Mutating an antibody against the sulfur carrier protein ThiS

The target is the bacterial sulfur carrier protein ThiS: MLPRNLALLVNGEARTVPEGCTVEALLLGLGFDRRRIAVAVNQDVVPRSRFATHPLAAGDHVEILEAVGGG

The starting antibody Fv, with its heavy chain (HC) and light chain (LC) each numbered sequentially: VH: QVQLVQSGAEVKKPGASVKVSCKAFGYTFTSDYIHWVRQAPGQGLEWVGWINPNSGRTNYAQKFQGRVTMTRDTSISTAYMELSRLRSDDTAVYYCARLTAYIMAPDIWGQGTMVTVSS VL: DIQMTQSPSSVSASVGDRVTIACRASESVEEFLNWYQQRPGKAPQLLIYAVSNLHSGVPSRFSGSGSGTDFTLTINSLQPEDFATYYCQQMDSSPHTFGGGTKLEIK

In silico complex, binder last:
């Protein structure tokens, strides 16, 4: 029996994350620098101050954009 | 009812371009990715690429990179696929399909658009 | 690219038979494996997503199993409407490749 994983889309591609995974945990697992990142979950922007507390759910559409020039 | 309705059949000569449309009904067009898949006569299914209708971001199979362009017009809930520099082996039925994240599968397919490329 | 190999390429069977169709991935696709049914002249229709989950309205005589690289579609007690071509597709990575198809014909 494996730990429960949630399936979601990250930039249009399938990913699994552990149940309870936050936006911050996802970014760390993918190797993104959070100060250079904008994140939307289901078209709602998640501010950097909420990365550590914003939980991911099965079926979430996560869009991760690298900010160029300080966006 | 959720459905995708595609434009009609096209006959083209080699070297021309074709643009296929895919209009969405019954769901929020910008919420789900649109995938494009083709099928040559008597052959299997071949993935062409996807578009995110909200952002306009695309991803194409390497085989089509440089010849395919996927776009959308959110005001009319319509996705487009344009294929340029057509050759006879581009003859196929072209499908659009909606992919939803919670099942990770194209669950609603358009009826298909036959594109015939012949000299 | 992840190659998807289906076997057999065709099978001949009778109404009431049990049929199994295999799909093998060239590298692990985890649980991101779908099955489709395509009747002649029609668009593909989703049967099974994430290996074993029946799509809405799909009869329970269809089942899927497997993980990683080896997957199976099983059709118990074939019905006349089941004679079609079946495709697997991986959704783990782009390009989201399909198997070559398995044509199920009436004997």
């Amino acid at each position: 029996m494996l730990p429960r994983n949630l399936a979601l889309l990250v930039n249009g591609e399938a990913r699994t994350v552990p149940e309870g995974c936050t936006v911050e945990a996802l970014l760390l697992g993918l190797g993104f620098d959070r100060r250079r990142i904008a994140v939307a979950v289901n078209q709602d922007v998640v501010p950097r101050s909420r990365f550590a507390t914003h939980p991911l759910a099965a079926g979430d559409h996560v869009e991760i954009l690298e900010a160029v020039g300080g966006g | 009812q959720v459905q995708l309705v595609q434009s009609g059949a096209e006959v083209k000569k080699p070297g021309a371009s074709v643009k296929v449309s895919c209009k969405a009904f019954g769901y929020t067009f910008t919420s789900d990715y649109i995938h494009w898949v083709r099928q040559a006569p008597g052959q299997g299914l071949e993935w062409v690429g996807w578009i995110n209708p909200n952002s306009g971001r695309t991803n194409y199979a390497q085989k089509f990179q440089g010849r395919v362009t996927m776009t959308r017009d959110t005001s009319i809930s319509t996705a487009y696929m344009e294929l340029s520099r057509l050759r006879s082996d581009d003859t196929a039925v072209y499908y659009c399909a909606r992919l939803t994240a919670y099942i990770m599968a194209p669950d609603i397919w358009g009826q298909g658009t036959m594109v015939t490329v012949s000299s | 690219d992840i190659q998807m190999t289906q076997s057999p390429s065709s099978v001949s069977a009778s109404v009431g038979d049990r049929v199994t169709i295999a799909c093998r991935a060239s590298e692990s696709v985890e649980e991101f494996l779908n099955w489709y049914q395509q009747r002649p002249g029609k668009a593909p229709q989703l049967l099974i997503y994430a290996v074993s989950n029946l799509h809405s309205g799909v009869p329970s005589r269809f089942s899927g199993s497997g993980s990683g690289t080896d997957f199976t579609l099983t059709i118990n007690s074939l019905q006349p409407e089941d004679f079609a071509t079946y495709y697997c597709q991986q959704m783990d990575s782009s390009p989201h490749t399909f198997g070559g198809g398995t044509k199920l014909e009436i004997k």

All structures and binding effects described here are predicted by computation, and none has been measured in a laboratory.

HC Trp50, in CDR-H2, rests against the target's Asn11 and Gly12 and hydrogen bonds to its Glu13. What would you expect HC Trp50Asp to do to binding, if anything?

Prediction: Probably weaken it. The mutant has no reliable modelled position on the target. Aspartate lacks the broad ring that covers this loop, and it brings a negative charge near target Glu13, so lost packing and repulsion may both contribute.

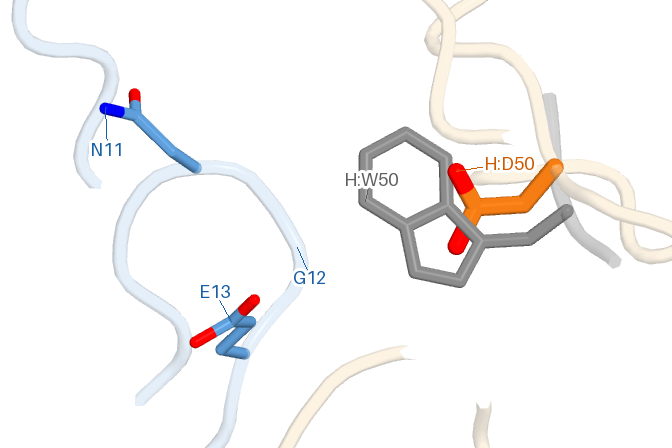
HC Trp50Asp beside target Asn11, Gly12 and Glu13, with the old side chain gray, the new one orange and the target's residues blue. Here and below, any dashes link polar atoms that lie close in one sampled model; some don't hold up in repeat predictions, and the text doesn't count them.

HC Asn59, also in CDR-H2, hydrogen bonds to target Glu13. Does HC Asn59Arg make a better binder, a worse binder or an equivalent one?

Prediction: Equivalent. The arginine lies against target Glu13 and forms a salt bridge with it. The cost of immobilizing a long, well-hydrated side chain may cancel the attraction. The starting design stays in place.

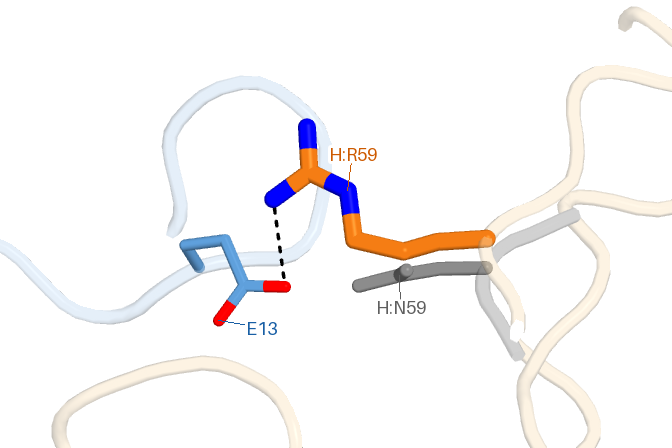
HC Asn59Arg with target Glu13.

HC Asp32 grazes target His61, HC Trp50 covers the target loop at Asn11 and Gly12, and HC Leu99 sits against target Leu9. Does HC Asp32His + HC Trp50Gln + HC Leu99Ile bind more tightly or more loosely than the best design so far?

Prediction: More loosely. No dependable arrangement of the complex emerges. Losing the tryptophan ring is a plausible cause, although its effect cannot be separated from those of the other mutations.

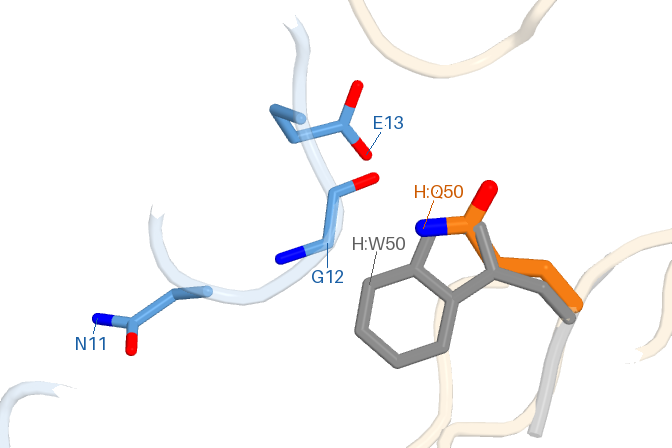
HC Trp50Gln, overlaid on the earlier design's pose, with target Asn11, Gly12 and Glu13.

HC Leu99, in CDR-H3, makes a hydrophobic contact with target Leu9, while LC His96, in CDR-L3, hydrogen bonds to target Glu13. Is HC Leu99Tyr + LC His96Asn a gain or a loss for binding?

Prediction: Seemingly a loss. Where this mutant sits is uncertain. Tyrosine may be too bulky for the leucine's space, and asparagine may be too short to reach the glutamate. Either could account for the result.

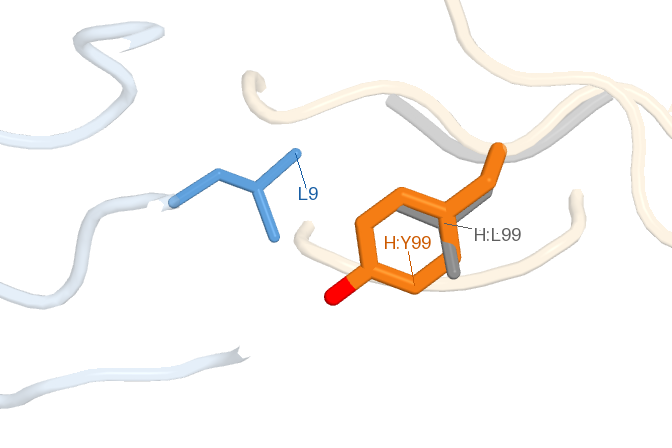
HC Leu99Tyr near target Leu9, superimposed on the earlier design's pose.

HC Asn52 hydrogen bonds to target Glu63, and HC Met104 lies across the target's strand residues Ala7, Leu8, Leu9 and Ala14. What should HC Asn52Ile + HC Met104Ser do to the strength of binding?

Prediction: Probably weaken it. The antibody cannot be placed with confidence. An isoleucine side chain cannot hydrogen bond, and serine is too small and polar to cover a hydrophobic patch, so both mutations look mismatched to their surroundings.

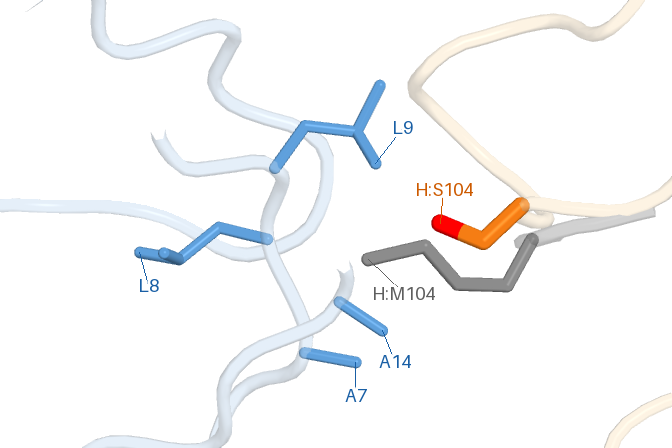
HC Met104Ser on the earlier design's pose, with target Ala7, Leu8, Leu9 and Ala14.

HC Tyr102, in CDR-H3, only brushes target Gly59, and LC Ser93, in CDR-L3, hardly reaches target Glu13. How would you rate HC Tyr102Thr + LC Ser93Lys: better, worse or equivalent?

Prediction: A better binder. Both mutations are carried forward. The new side chains remain as peripheral as the old ones. Elsewhere, HC Tyr33 gains packing against target His61, while HC Ser31 loses its backbone hydrogen bond to that histidine. Lysine might offer some attraction to target Glu13 from a distance, but the contacts do not clearly explain the gain or assign it to either mutation.

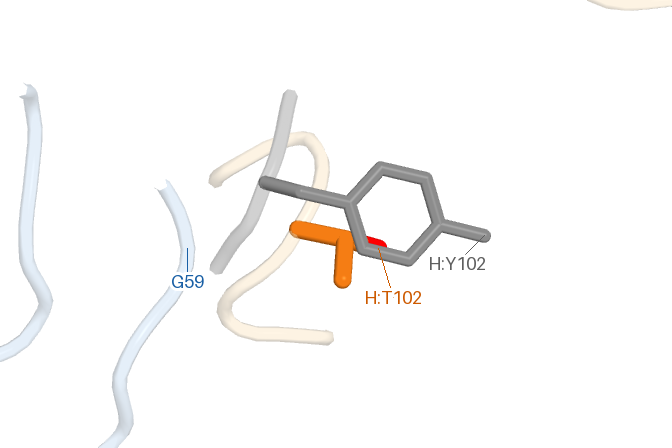
HC Tyr102Thr with target Gly59.

LC Ser94 makes only glancing contact with target Glu13. Does LC Ser94Arg hold the target more tightly or more loosely than the best design so far?

Prediction: Neither; it binds about as well. Arginine settles against target Glu13 and forms a salt bridge, but HC Asn59 loses its hydrogen bond to the same glutamate. This looks like an exchange of partners with little net benefit, and the mutation is not kept.

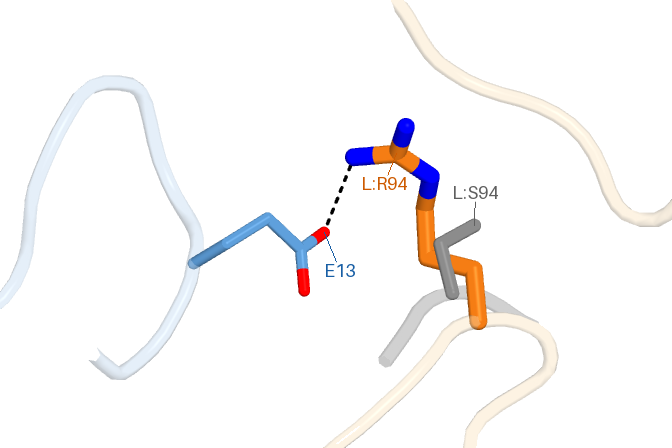
LC Ser94Arg with target Glu13.

In the same loop, LC Asp92 skims target Ala14, much as LC Ser94 skims target Glu13. Would you call LC Asp92Tyr + LC Ser94Thr a gain or a loss?

Prediction: Seemingly a loss. The tyrosine packs against target Arg15 and makes a backbone hydrogen bond to it, and the threonine packs and hydrogen bonds with target Glu13. More packing appears at the target's Gln43, Leu65 and Arg15. However, HC Trp50 and HC Asn59 lose their hydrogen bonds to target Glu13, and HC Tyr33 comes away from target Leu9. The central contacts given up may be worth more than the new ones.

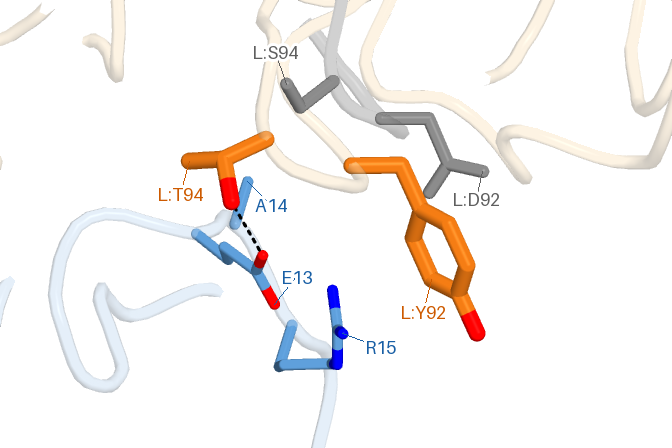
LC Asp92Tyr + LC Ser94Thr with target Glu13, Ala14 and Arg15.

HC Thr102 lightly touches target Gly59, HC Pro106 has no lasting contact with the target, and LC Met91 just reaches target Ala14. What would you expect from HC Thr102Lys + HC Pro106Leu + LC Met91Leu?

Prediction: Probably stronger binding. This mutant becomes the best design so far. The lysine lies against target Gly59, HC Leu106 still makes no steady contact, and LC Leu91 stays at the fringe of target Ala14. HC Met104 loses its packing with target Ala7. The leucines might help shape the binding loops, but this comparison alone cannot say which mutation helps.

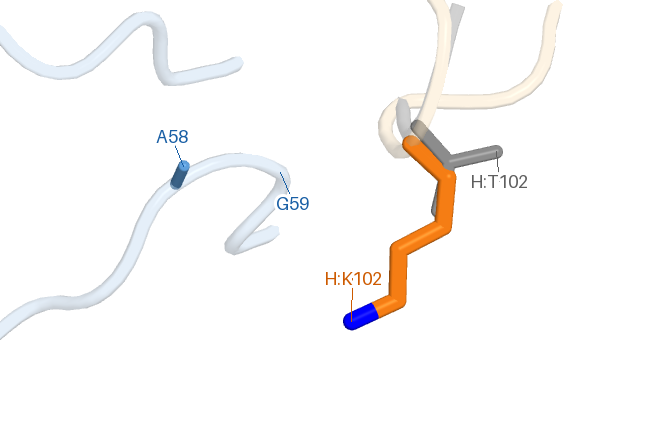
HC Thr102Lys with target Ala58 and Gly59.

HC Tyr33, in CDR-H1, presses against the target's Leu9, Gly12 and His61, and hydrogen bonds to its Gly12 backbone and to its Glu63. Is HC Tyr33Arg a better binder, a worse binder or equivalent?

Prediction: A far worse binder. No convincing bound structure is found. Arginine could in principle pair with target Glu63, but it probably cannot replace a rigid ring that fills this space and holds a hydroxyl in position for hydrogen bonding.

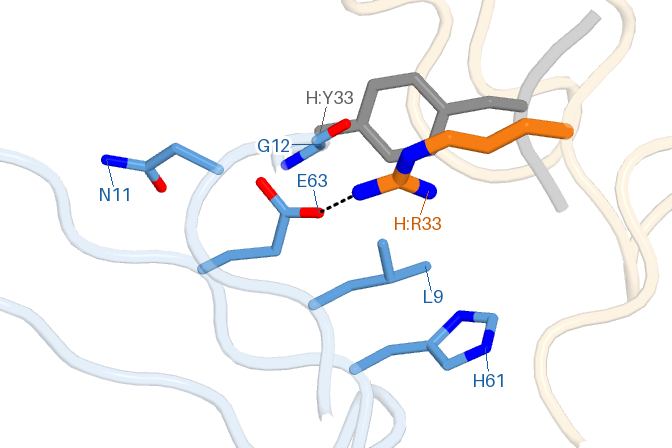
HC Tyr33Arg among target Leu9, Asn11, Gly12, His61 and Glu63.

HC Lys102 currently leans on target Gly59. Does HC Lys102Thr, which restores the previous residue, bind more tightly or more loosely than the best design so far?

Prediction: More tightly, and the mutation is kept. Threonine only grazes target Ala58 and Gly59, but HC Ala101 now packs against target Gly59, HC Met104 regains target Ala7, and HC Asn54 meets target Gln43. The shorter side chain may let its neighbours settle closer. This also suggests that the earlier gain comes from HC Pro106Leu, LC Met91Leu or both, in spite of the lysine.

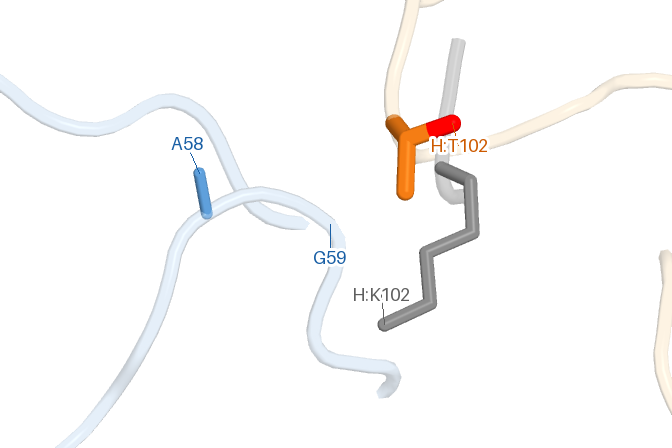
HC Lys102Thr with target Ala58 and Gly59.

HC Tyr33 and HC Asn52 both hydrogen bond to target Glu63, and the tyrosine also covers target Leu9, Gly12 and His61. Is HC Tyr33Asn + HC Asn52Ser a gain or a loss, in your view?

Prediction: Seemingly a large loss. The modelled complex has no trustworthy geometry. Both replacements remain polar, but they are shorter and may fail to reach the glutamate. Asparagine also offers little of the ring's packing surface.

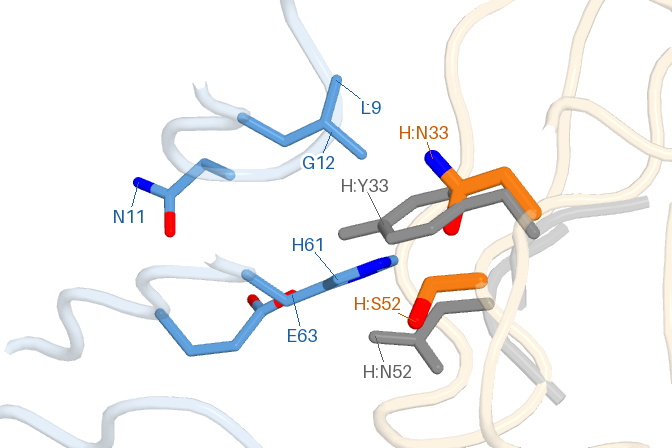
HC Tyr33Asn + HC Asn52Ser with target Leu9, Asn11, Gly12, His61 and Glu63.

HC Trp50 lies over target Asn11 and Gly12 and hydrogen bonds to target Glu13, while HC Thr102 brushes target Ala58 and Gly59. What might HC Trp50Thr + HC Thr102Leu do to binding?

Prediction: Probably weaken it greatly. HC Thr50 makes no sustained contact with the target, whereas HC Leu102 keeps the same faint contacts as before. That points toward the missing tryptophan, in line with the other replacements at that position, though the leucine may contribute.

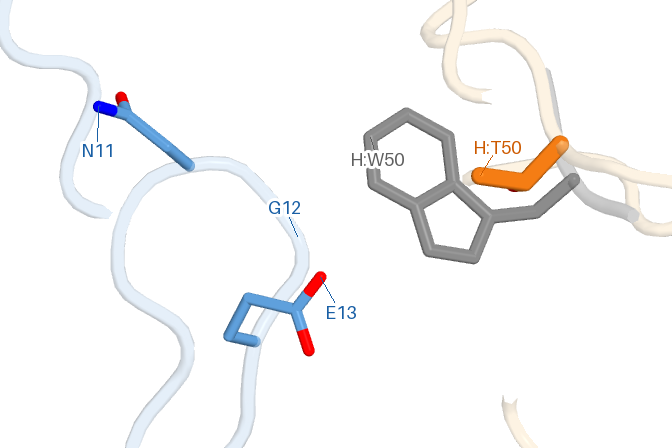
HC Trp50Thr with target Asn11, Gly12 and Glu13.

LC Leu91, in CDR-L3, has only marginal contact with target Ala14. How does LC Leu91Val compare: better, worse or equivalent?

Prediction: A far worse binder. The mutant cannot be positioned reliably, and so faint a contact does not explain so large an effect. Valine is shorter than leucine or methionine and branches next to the backbone, so it may support the surrounding loops less well.

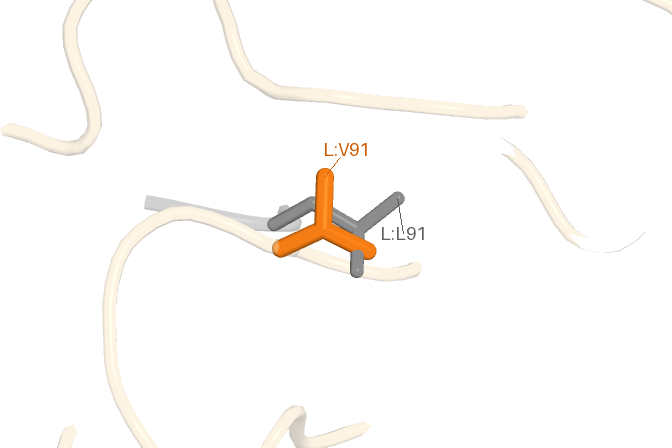
LC Leu91Val, with no target residue close enough to be drawn.

HC Asp32 sits just within reach of target His61, and HC Leu99 rests on target Leu9. Would HC Asp32Leu + HC Leu99Phe bind more tightly or more loosely than the best design so far?

Prediction: More loosely, unfortunately. Both new residues keep the contacts of the old ones, but the backbone hydrogen bond from HC Ser31 to target His61, present again in the best design so far, is lost. Either the hydrophobic residue next door or the bulkier phenylalanine may nudge CDR-H1 out of place.

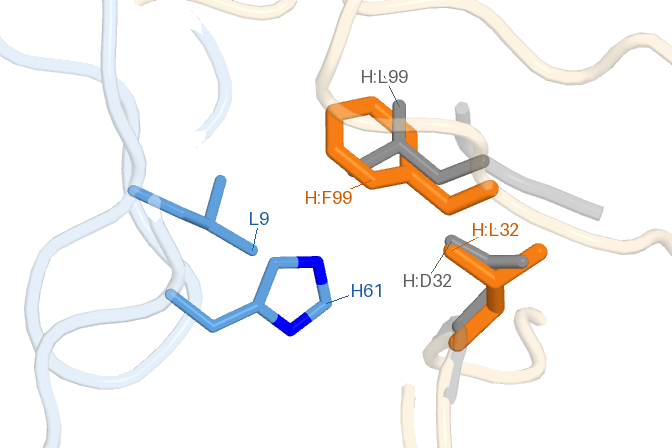
HC Asp32Leu + HC Leu99Phe with target Leu9 and His61.

HC Leu99 and target Leu9 meet as a pair of aliphatic side chains. Is HC Leu99Ser, on its own, a gain or a loss for binding?

Prediction: Seemingly a heavy loss. No well-defined complex results. A small, polar serine probably leaves a gap beside the target's leucine. With no accompanying mutation, this is the most direct evidence that HC Leu99 matters.

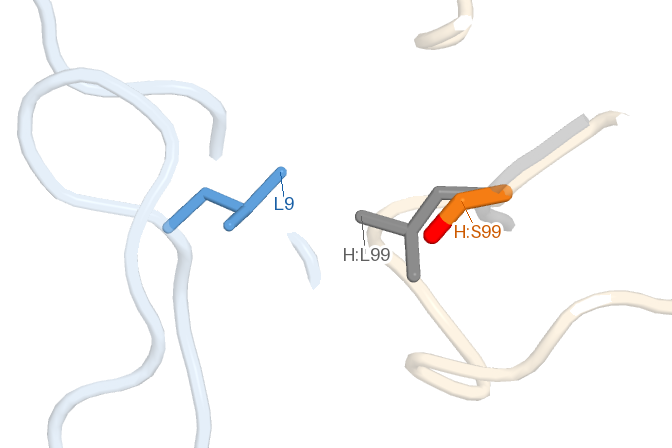
HC Leu99Ser near target Leu9, overlaid on the earlier design's pose.

HC Tyr33 engages target Leu9, Gly12, His61 and Glu63, HC Thr102 skims target Ala58 and Gly59, and LC Glu30, in CDR-L1, hydrogen bonds to target Thr16. What would you expect HC Tyr33Arg + HC Thr102Tyr + LC Glu30Tyr to do to binding?

Prediction: Probably weaken it severely. The antibody's placement is left unresolved. HC Tyr33Arg is already very damaging alone and could be enough to explain this, so little can be concluded about the other mutations.

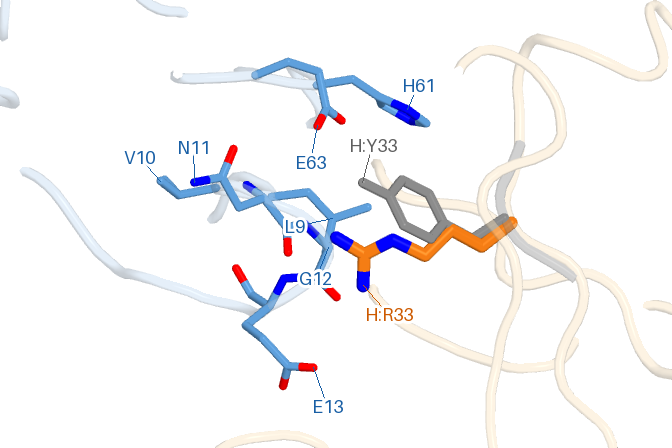
HC Tyr33Arg on the earlier design's pose, with target Leu9, Val10, Asn11, Gly12, Glu13, His61 and Glu63.

The best design overall carries HC Tyr102Thr + HC Pro106Leu + LC Met91Leu + LC Ser93Lys. It is predicted to bind far better than the starting design, with moderate confidence in the modelled interface.

Its sequence is: VH: QVQLVQSGAEVKKPGASVKVSCKAFGYTFTSDYIHWVRQAPGQGLEWVGWINPNSGRTNYAQKFQGRVTMTRDTSISTAYMELSRLRSDDTAVYYCARLTATIMALDIWGQGTMVTVSS VL: DIQMTQSPSSVSASVGDRVTIACRASESVEEFLNWYQQRPGKAPQLLIYAVSNLHSGVPSRFSGSGSGTDFTLTINSLQPEDFATYYCQQLDKSPHTFGGGTKLEIK

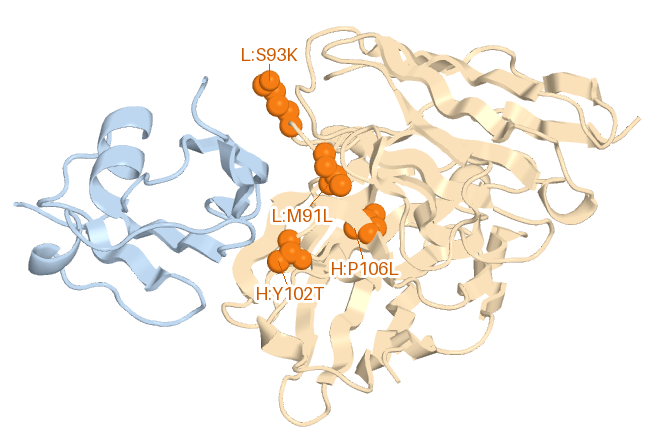
The whole final complex, with the target pale blue, the antibody pale orange and the side chains that differ from the start as orange spheres.

Against ThiS, the predictions favor aromatic and aliphatic cover over the target's strands and loop from Ala7 to Thr16. The strongest cases are HC Tyr33, which combines ring packing with hydrogen bonds to target Gly12 and Glu63, HC Trp50 over target Asn11 and Gly12, and a medium-sized hydrophobic residue, HC Leu99, against target Leu9. HC Ala101, HC Met104 and LC Phe32 extend this surface, though none is tested alone.

Around that core, the favored designs keep hydrogen bonding partners for the target's glutamates: HC Asn52 for Glu63, and HC Asn59 and LC His96 for Glu13. At the edge, threonine is preferred to lysine at HC 102, and leucine is strongly preferred to valine at LC 91. HC Leu106 and LC Lys93 belong to improved combinations, but their individual worth is unknown.

The predictions argue against shrinking the core side chains or replacing their rings with charged or small polar residues. They also give no reason to chase extra contacts at the expense of existing ones, since added salt bridges to target Glu13 bring no clear benefit. The predicted gains all come from mutations at the margins that leave the core residues in place.